Single substitutions in a nanobody directed against an archaeal RelE/ParE toxin

The target was a type II toxin-antitoxin system RelE/ParE family toxin from Archaea.

Target sequence: MPYNVIWDNYALDNLNKLESSIVNRILKKIDEFSSDPFSHDIKKLKGDLGYRLRVGDYRVIFDIEKDIITILKVGHRKNIYDR

Starting nanobody (VHH), numbered sequentially along the chain: EVQLVESGGGLVQPGGSLRLSCAASGRTSSIKTMAWYRQAPGKGRELVAGITSGGSTKYADSVKGRFTISRDNAKNTLYLQMNSLRPEDTAVYYCAAAKHEYTRGPNIPERLYQYWGQGTLVTVSS

Co-folded model of the target and the binder:
């Protein structure tokens, strides 16, 4: 069963700054990821920072709890370096 | 995938009413956020109203008090009740849907709506 995806306001603001082609790629990857998250390229971040999904040069920071994936941050790998 | 089909458009006199429907089919259980957009000839597409699966709504200022968005989750159908119609409401009305939820509710950028119908024409004229 696919996970429910919820976008936090900060992540939505991040996404809204990106070009539409990049946004579409990120949305598509998250849809694929939400159906089978543990078969994708994710890493658990240290502390309470959640997980990271790679989408080309971009990174999606998220938490996963039960059947909910919460998108916390989106950015270019150079700008999301504080992992 | 999700398919959206609008219906209920037509010609109506100023002050009249119309009810638009949008039937969703396919993998509809994944739909979380829905909206109506409209596009008048020669103009950009604009949000009319949006609604989440939990019932949170948002309306464009130009339609508040005249239009009501609703959805029937069991039938996977989105509705727009349009009352007190004005000539400036003349447009092609589009149904849109997104598979994701947003803490901000249904007022999200247009490009985040992933599925779109073909549109239904509403003409308000004497």
């Amino acid at each position: 069963m696919p996970y429910n995806v919820i976008w936090d306001n900060y992540a939505l603001d991040n996404l809204n700054k990106l070009e539409s082609s990049i946004v579409n790629r990120i949305l598509k990857k998250i849809d694929e990821f939400s159906s089978d998250p543990f078969s994708h390229d994710i890493k658990k971040l240290k502390g309470d920072l959640g997980y990271r999904l790679r989408v080309g040069d971009y990174r999606v920071i998220f938490d996963i709890e039960k059947d909910i994936i919460t998108i916390l941050k989106v950015g270019h790998r150079k700008n999301i370096y504080d992992r | 995938e999700v398919q959206l089909v609008e219906s209920g458009g037509g010609l109506v006199q100023p002050g009249g009413s119309l009810r638009l429907s949008c039937a969703a089919s396919g993998r509809t259980s994944s739909i979380k956020t829905m909206a109506w957009y409209r596009q008048a000839p020669g103009k950009g597409r604009e949000l009319v109203a949006g609604i989440t699966s939990g019932g949170s709504t948002k309306y464009a200022d130009s339609v508040k008090g005249r239009f009501t968005i609703s959805r029937d989750n069991a039938k996977n159908t989105l509705y727009l009740q349009m009352n007190s119609l004005r000539p400036e409401d003349t447009a092609v009305y589009y149904c849109a849907a997104a598979k994701h939820e947003y803490t901000r509710g249904p007022n999200i950028p247009e490009r985040l709506y992933q599925y779109w119908g073909q549109g239904t024409l509403v003409t308000v004229s004497s």

All structures and outcomes described here were predicted computationally, and none was verified by experiment.

(1) Introduced into the starting design, which served as the first reference, the CDR3 substitution K99->Y severely impaired predicted binding. The lysine had only grazed target D31, yet the mutant could not be placed reliably on the target. So slight a contact does not explain the loss, although a positive charge near D31 may have been helpful.

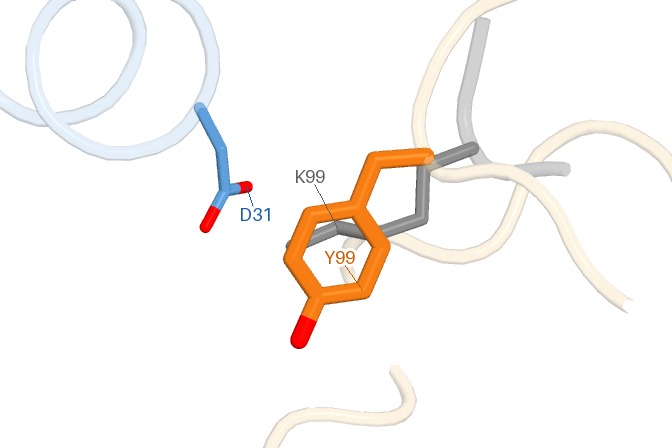
Binder substitution K99->Y beside target D31, with the old side chain in gray, the new one in orange and the target in blue. In every panel, a dashed line is a polar contact in that particular model; the text counts only contacts that most of the models share.

(2) T103->D, also in CDR3, merited attention because it weakened predicted binding. Both residues formed a main-chain hydrogen bond with target W7, but threonine made a further hydrogen bond to the W7 backbone. Aspartate gave this up and lay against target D8, where the proximity of like charges was probably unfavorable.

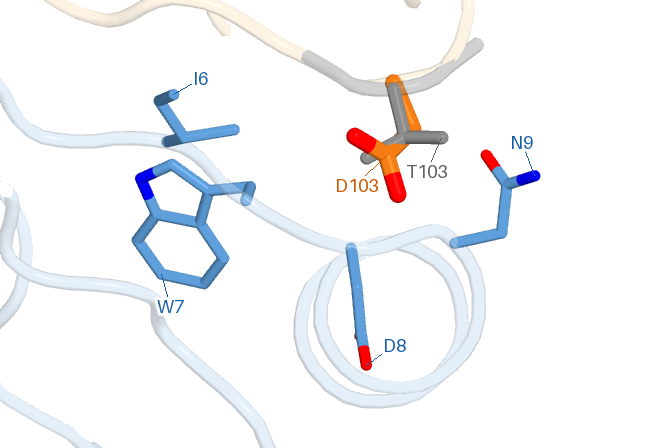
Binder substitution T103->D with target I6, W7, D8 and N9.

(3) As a variant of the reference, T103->R was predicted to be a stronger binder. Arginine also gave up the extra hydrogen bond made by threonine, but it kept the main-chain pairing with target W7 and formed a salt bridge with target D8. The contrast with aspartate suggested that complementing the charge of D8 mattered here. This mutant became the reference.

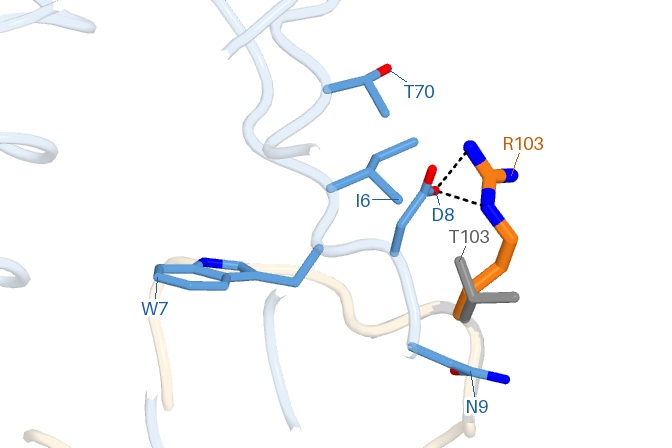
Binder substitution T103->R with target I6, W7, D8, N9 and T70.

(4) In a word, the predicted outcome of R111->K in CDR3 was worse. Arginine had hydrogen bonded to target S20 and to the backbone of target L15, N16 and L18, around the end of a helix. Lysine retained the bonds to N16 and L18 and rested against N16 and V23, while binder L112 gained contact with target L12. An amine cannot span as many acceptors as a guanidinium group, and in this background the lost bonds to L15 and S20 may have outweighed the new packing.

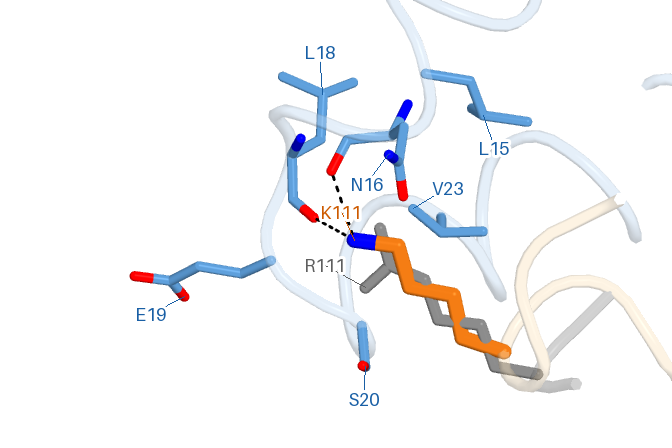
Binder substitution R111->K with target L15, N16, L18, S20 and V23.

(5) Carrying R104->G in CDR3, the binder formed a modelled interaction weaker than that of the reference. Arginine had made a salt bridge with target D13, packed against target L12 and hydrogen bonded through its backbone to target N9. Glycine kept no consistent contact. Elsewhere, binder E101 lost its packing against target I6, and binder L112 gained contact with L12. The missing charge pair and a more flexible loop could both have contributed.

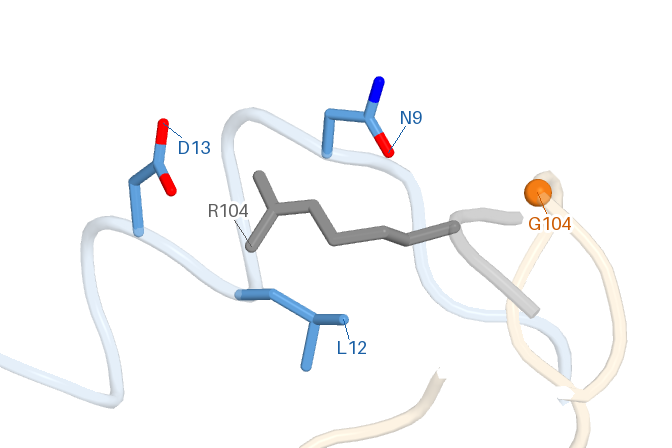
Binder substitution R104->G with target N9, L12 and D13.

(6) Placed in the reference, R111->H greatly reduced predicted binding. Histidine lay against target V23 but preserved none of the hydrogen bonds from arginine to target S20 or to the backbone of L15, N16 and L18. Its shorter, largely neutral side chain was presumably a poor match for a helix end, where exposed carbonyl groups favor positively charged donors.

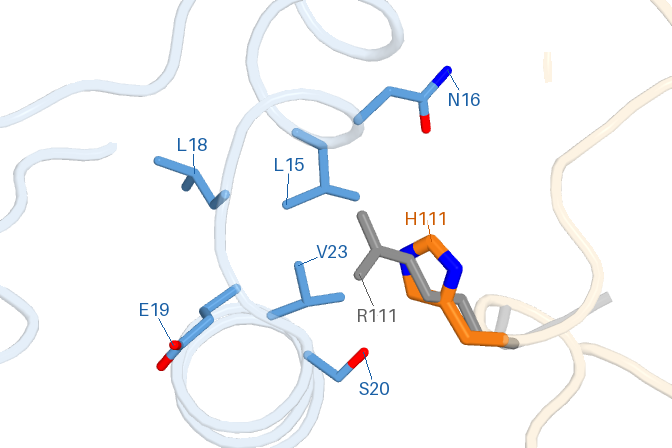
Binder substitution R111->H with target L15, N16, L18, S20 and V23.

(7) The CDR3 substitution L112->V was of interest because it improved predicted binding. Leucine had packed against target L15, whereas valine made only glancing contact with target L12, L15 and L27. Its neighbors also changed: binder P109 gained contact with target L12, and binder R111 packed against target N16 while losing its bond to the L15 backbone. The contacts of valine itself did not explain the gain, but a smaller residue may have let the surrounding loop settle more favorably. This mutant, which retained R103, became the reference.

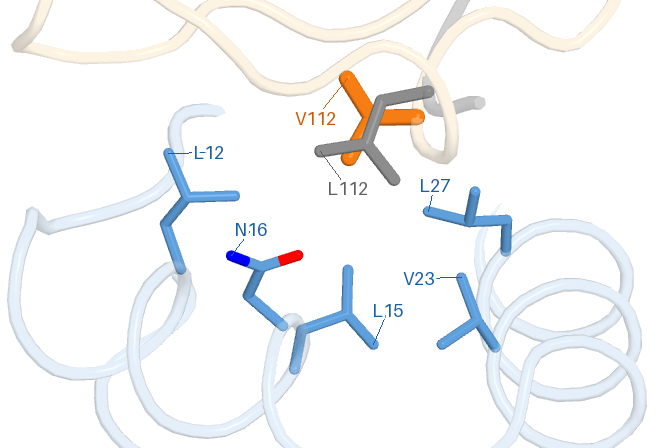
Binder substitution L112->V with target L12, L15, N16, V23 and L27.

(8) Relative to the new reference, R103->S was computed to be a weaker binder. Serine kept the main-chain pairing with target W7 and, like the original threonine, added a hydrogen bond to its backbone. It still touched target D8, but the salt bridge and the packing against target I6 were gone. A small hydroxyl side chain apparently could not make up for the charge and reach of arginine.

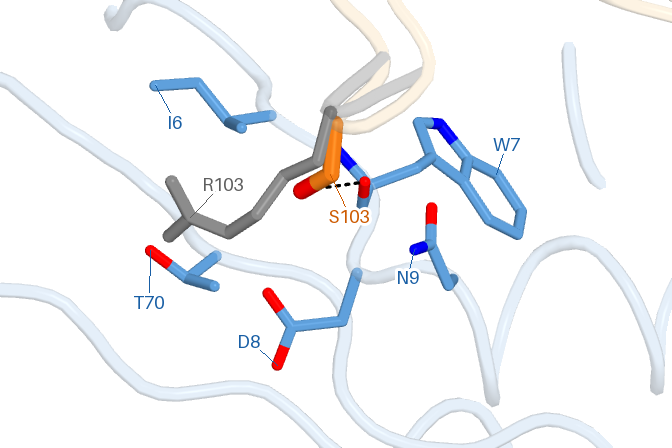
Binder substitution R103->S with target I6, W7, D8, N9 and T70.

(9) Put briefly, the prediction for R111->Y was much worse. Tyrosine packed against target L15, N16 and V23 and kept a bond to the N16 backbone, but lost the other hydrogen bonds of arginine, to N16, S20 and the L18 backbone. Binder P109 also lost contact with N16, although binder K99 gained a salt bridge with target D31. As with histidine, a ring seemed a poor replacement for a flexible, positively charged donor.

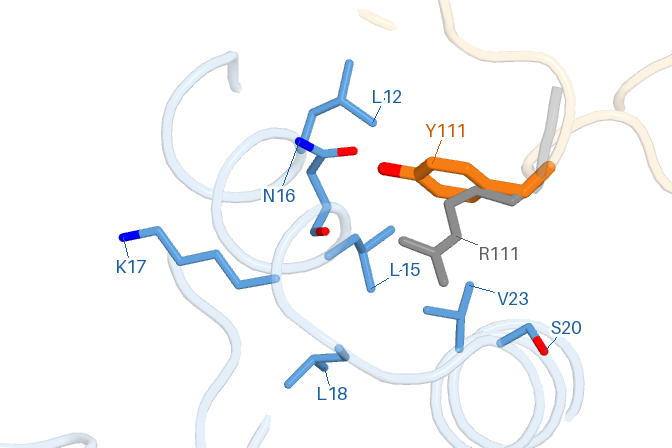
Binder substitution R111->Y with target L15, N16, L18, S20 and V23.

(10) With R103->Y, the binder was expected to interact far more weakly than the reference did. Arginine had paired with the backbone of target W7, packed against target I6 and D8, and formed the salt bridge with D8. The mutant had no dependable binding geometry. Because threonine and serine also lacked the charge and still gave defined complexes, the bulk of the ring was a plausible additional liability.

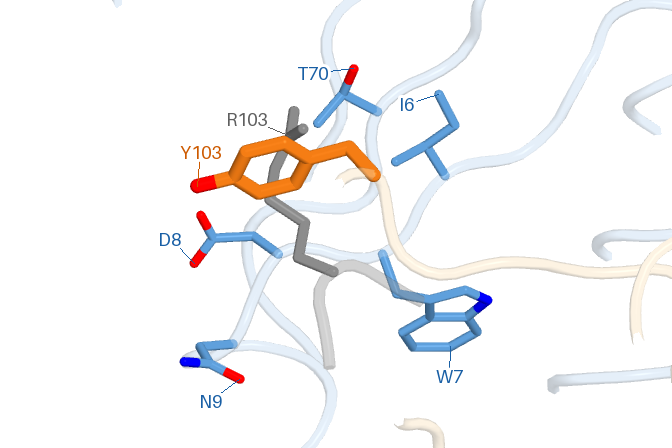
Binder substitution R103->Y with target I6, W7, D8, N9 and T70.

(11) Swapped into CDR3 of the reference, H100->L sharply impaired predicted binding. Histidine had nestled among target V5, W7, L27 and I30, between a strand and a helix, while hydrogen bonding to target W7 and D31. No trustworthy complex emerged with leucine. The site probably called for a flat ring with polar atoms, which an aliphatic side chain could not supply despite the hydrophobic surroundings.

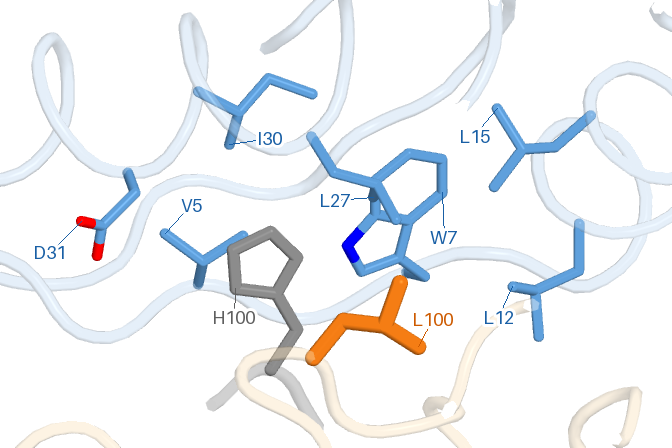
Binder substitution H100->L with target V5, W7, L27, I30 and D31.

(12) Y102->I in CDR3 deserved note because it greatly weakened predicted binding. Tyrosine had rested against target W7 and L12, bridging the strand and the following helix, whereas the placement of the mutant was uncertain. Isoleucine is hydrophobic but lacks a broad aromatic face, which may have been needed to cover both residues.

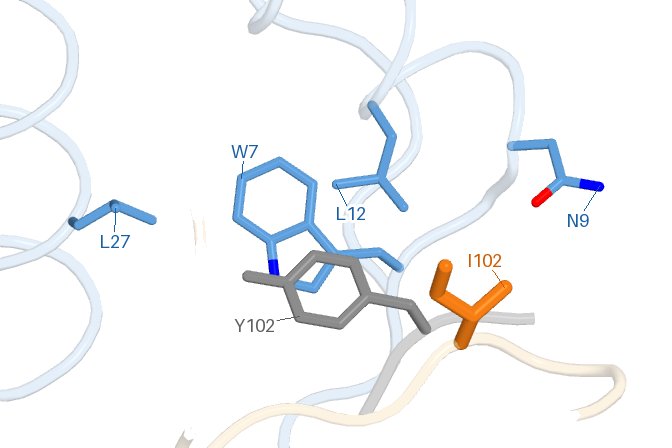
Binder substitution Y102->I with target W7, N9, L12 and L27.

(13) Compared with the reference, the CDR3 mutant P109->T was predicted to be a far weaker binder. Proline had packed against target L12 and N16. Threonine kept the N16 contact and added a hydrogen bond to it, but no longer reached L12, and binder R111 lost its bond to target S20. Proline restricts the backbone, so it may have shaped this part of the loop as well as providing nonpolar surface.

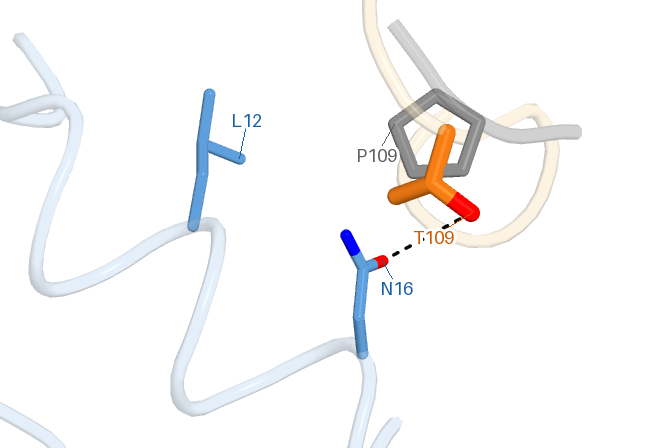
Binder substitution P109->T with target L12 and N16.

(14) In short, K99->D was much worse for predicted binding. In this reference the lysine lay against target D31, and the mutant yielded no reliable arrangement of the two proteins. Repulsion between the aspartates was a plausible factor, but the earlier result with neutral tyrosine suggested that removing lysine was costly in itself.

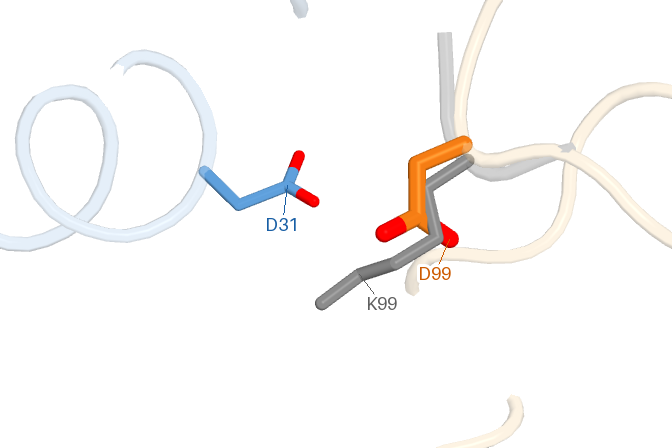
Binder substitution K99->D near target D31, with the mutant superimposed on the pose of the earlier design.

(15) Bearing Y102->V, the binder had a computed interaction far weaker than that of the reference. The ring that had contacted target W7 and L12 was removed, and again no binding mode could be assigned with confidence. Valine and isoleucine are both smaller than tyrosine and branched at the beta carbon, so either lost aromatic surface or altered backbone preference could have been responsible.

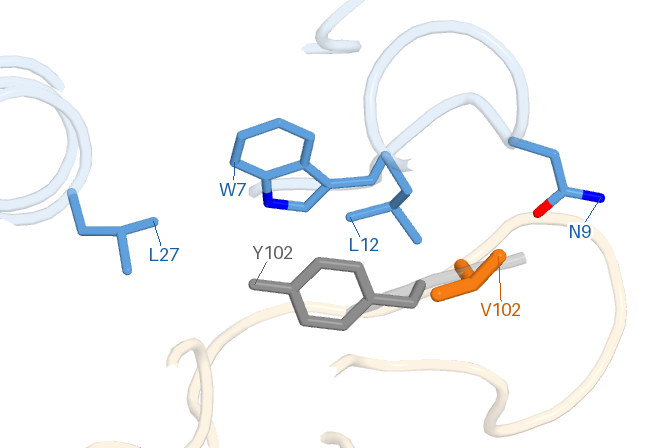
Binder substitution Y102->V with target W7, N9, L12 and L27.

(16) Introduced into CDR3 of the reference, E101->G lowered predicted binding. Glycine preserved the main-chain hydrogen bonds with target V5 and W7 but lost the packing of glutamate against target I6. The side chain thus appeared to contribute even where the hydrogen bonds came from the backbone, and the flexibility of glycine may have made strand pairing more costly.

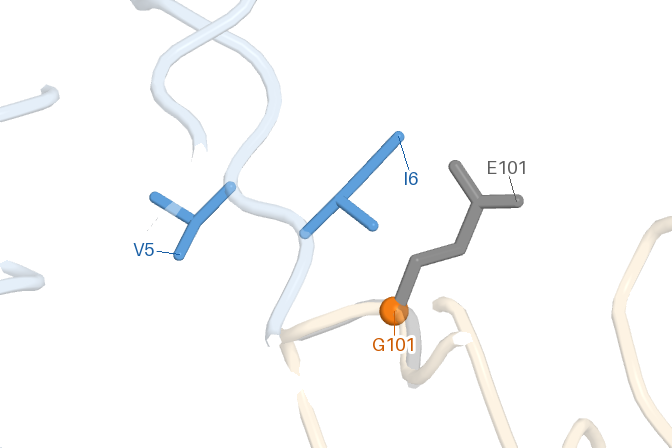
Binder substitution E101->G with target V5 and I6.

(17) K32->L, in CDR1, was worth examining because it severely reduced predicted binding. Lysine had hydrogen bonded to target N4, on the strand engaged by CDR3. A leucine side chain cannot make that bond, and the position of the mutant on the target was unresolved. The contact alone did not readily explain so large an effect.

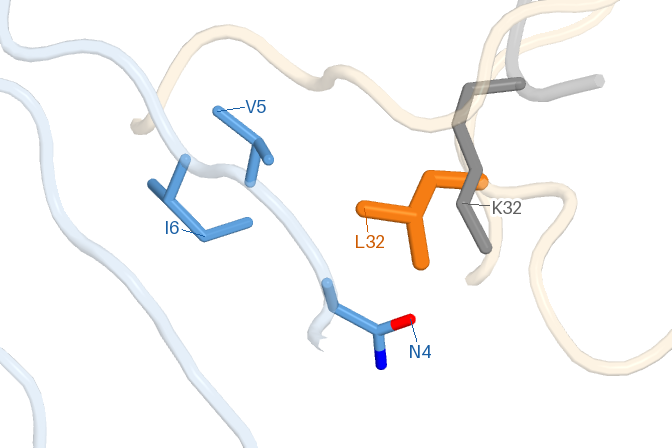
Binder substitution K32->L with target N4, V5 and I6.

(18) As a variant of the reference that now contained V112, R111->K was predicted to be a stronger binder. Lysine again bonded to the backbone of target N16 and L18 and packed against N16 and V23. It thereby gained the V23 contact and gave up the additional bonds of arginine to N16 and S20. Only L112->V distinguished this background from that of mutant 4, so the reversal depended on the neighboring residue. One possible reason was that arginine had already lost its bond to the target L15 backbone, leaving lysine less to forfeit there. The substitution was retained.

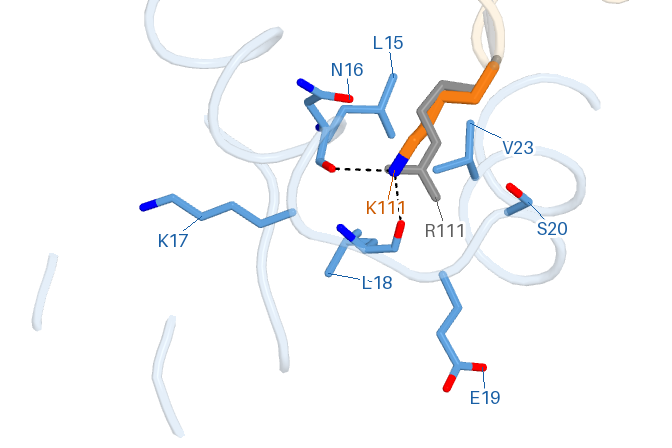
Binder substitution R111->K with target L15, N16, L18, S20 and V23.

The best design overall combined T103->R, L112->V and R111->K. It was predicted to bind far better than the starting nanobody, and its interface was modelled with confidence.

Final sequence: EVQLVESGGGLVQPGGSLRLSCAASGRTSSIKTMAWYRQAPGKGRELVAGITSGGSTKYADSVKGRFTISRDNAKNTLYLQMNSLRPEDTAVYYCAAAKHEYRRGPNIPEKVYQYWGQGTLVTVSS

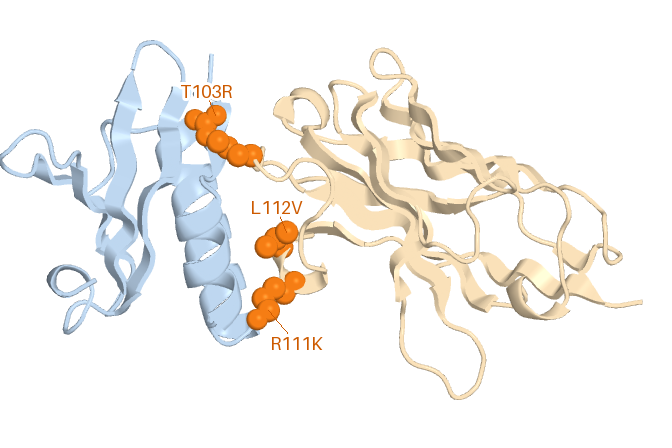
The final complex, with the target in pale blue, the binder in pale orange and the side chains that differ from the start as orange spheres.

Taken together, the predictions favored a binder whose CDR3 paired with the target strand at V5 and W7 and covered the adjacent helices. Binder positions 101 and 103 supplied the backbone pairing, with E101 also packing against target I6. The polar ring of binder H100 and the aromatic ring of Y102 covered the hydrophobic surface around target W7. Long, positively charged side chains were favored opposite the acidic residues of the target, with binder K99 near D31, R103 at D8 and R104 at D13. Binder Q114 also contacted target L27 and D31, but was never varied.

Further along CDR3, the predictions favored proline at 109, valine over leucine at 112, and a flexible cationic donor at 111 directed at the backbone of target N16 and L18. Arginine was preferred there beside L112 and lysine beside V112, so these two positions were best chosen together. Lysine was also preferred to leucine at binder position 32, although its bond to target N4 was not among the final contacts. The changes to avoid were aliphatic replacements for the rings at 100 and 102, aspartate or tyrosine at 99 and 103, rings at 111, and glycine at 101 or 104.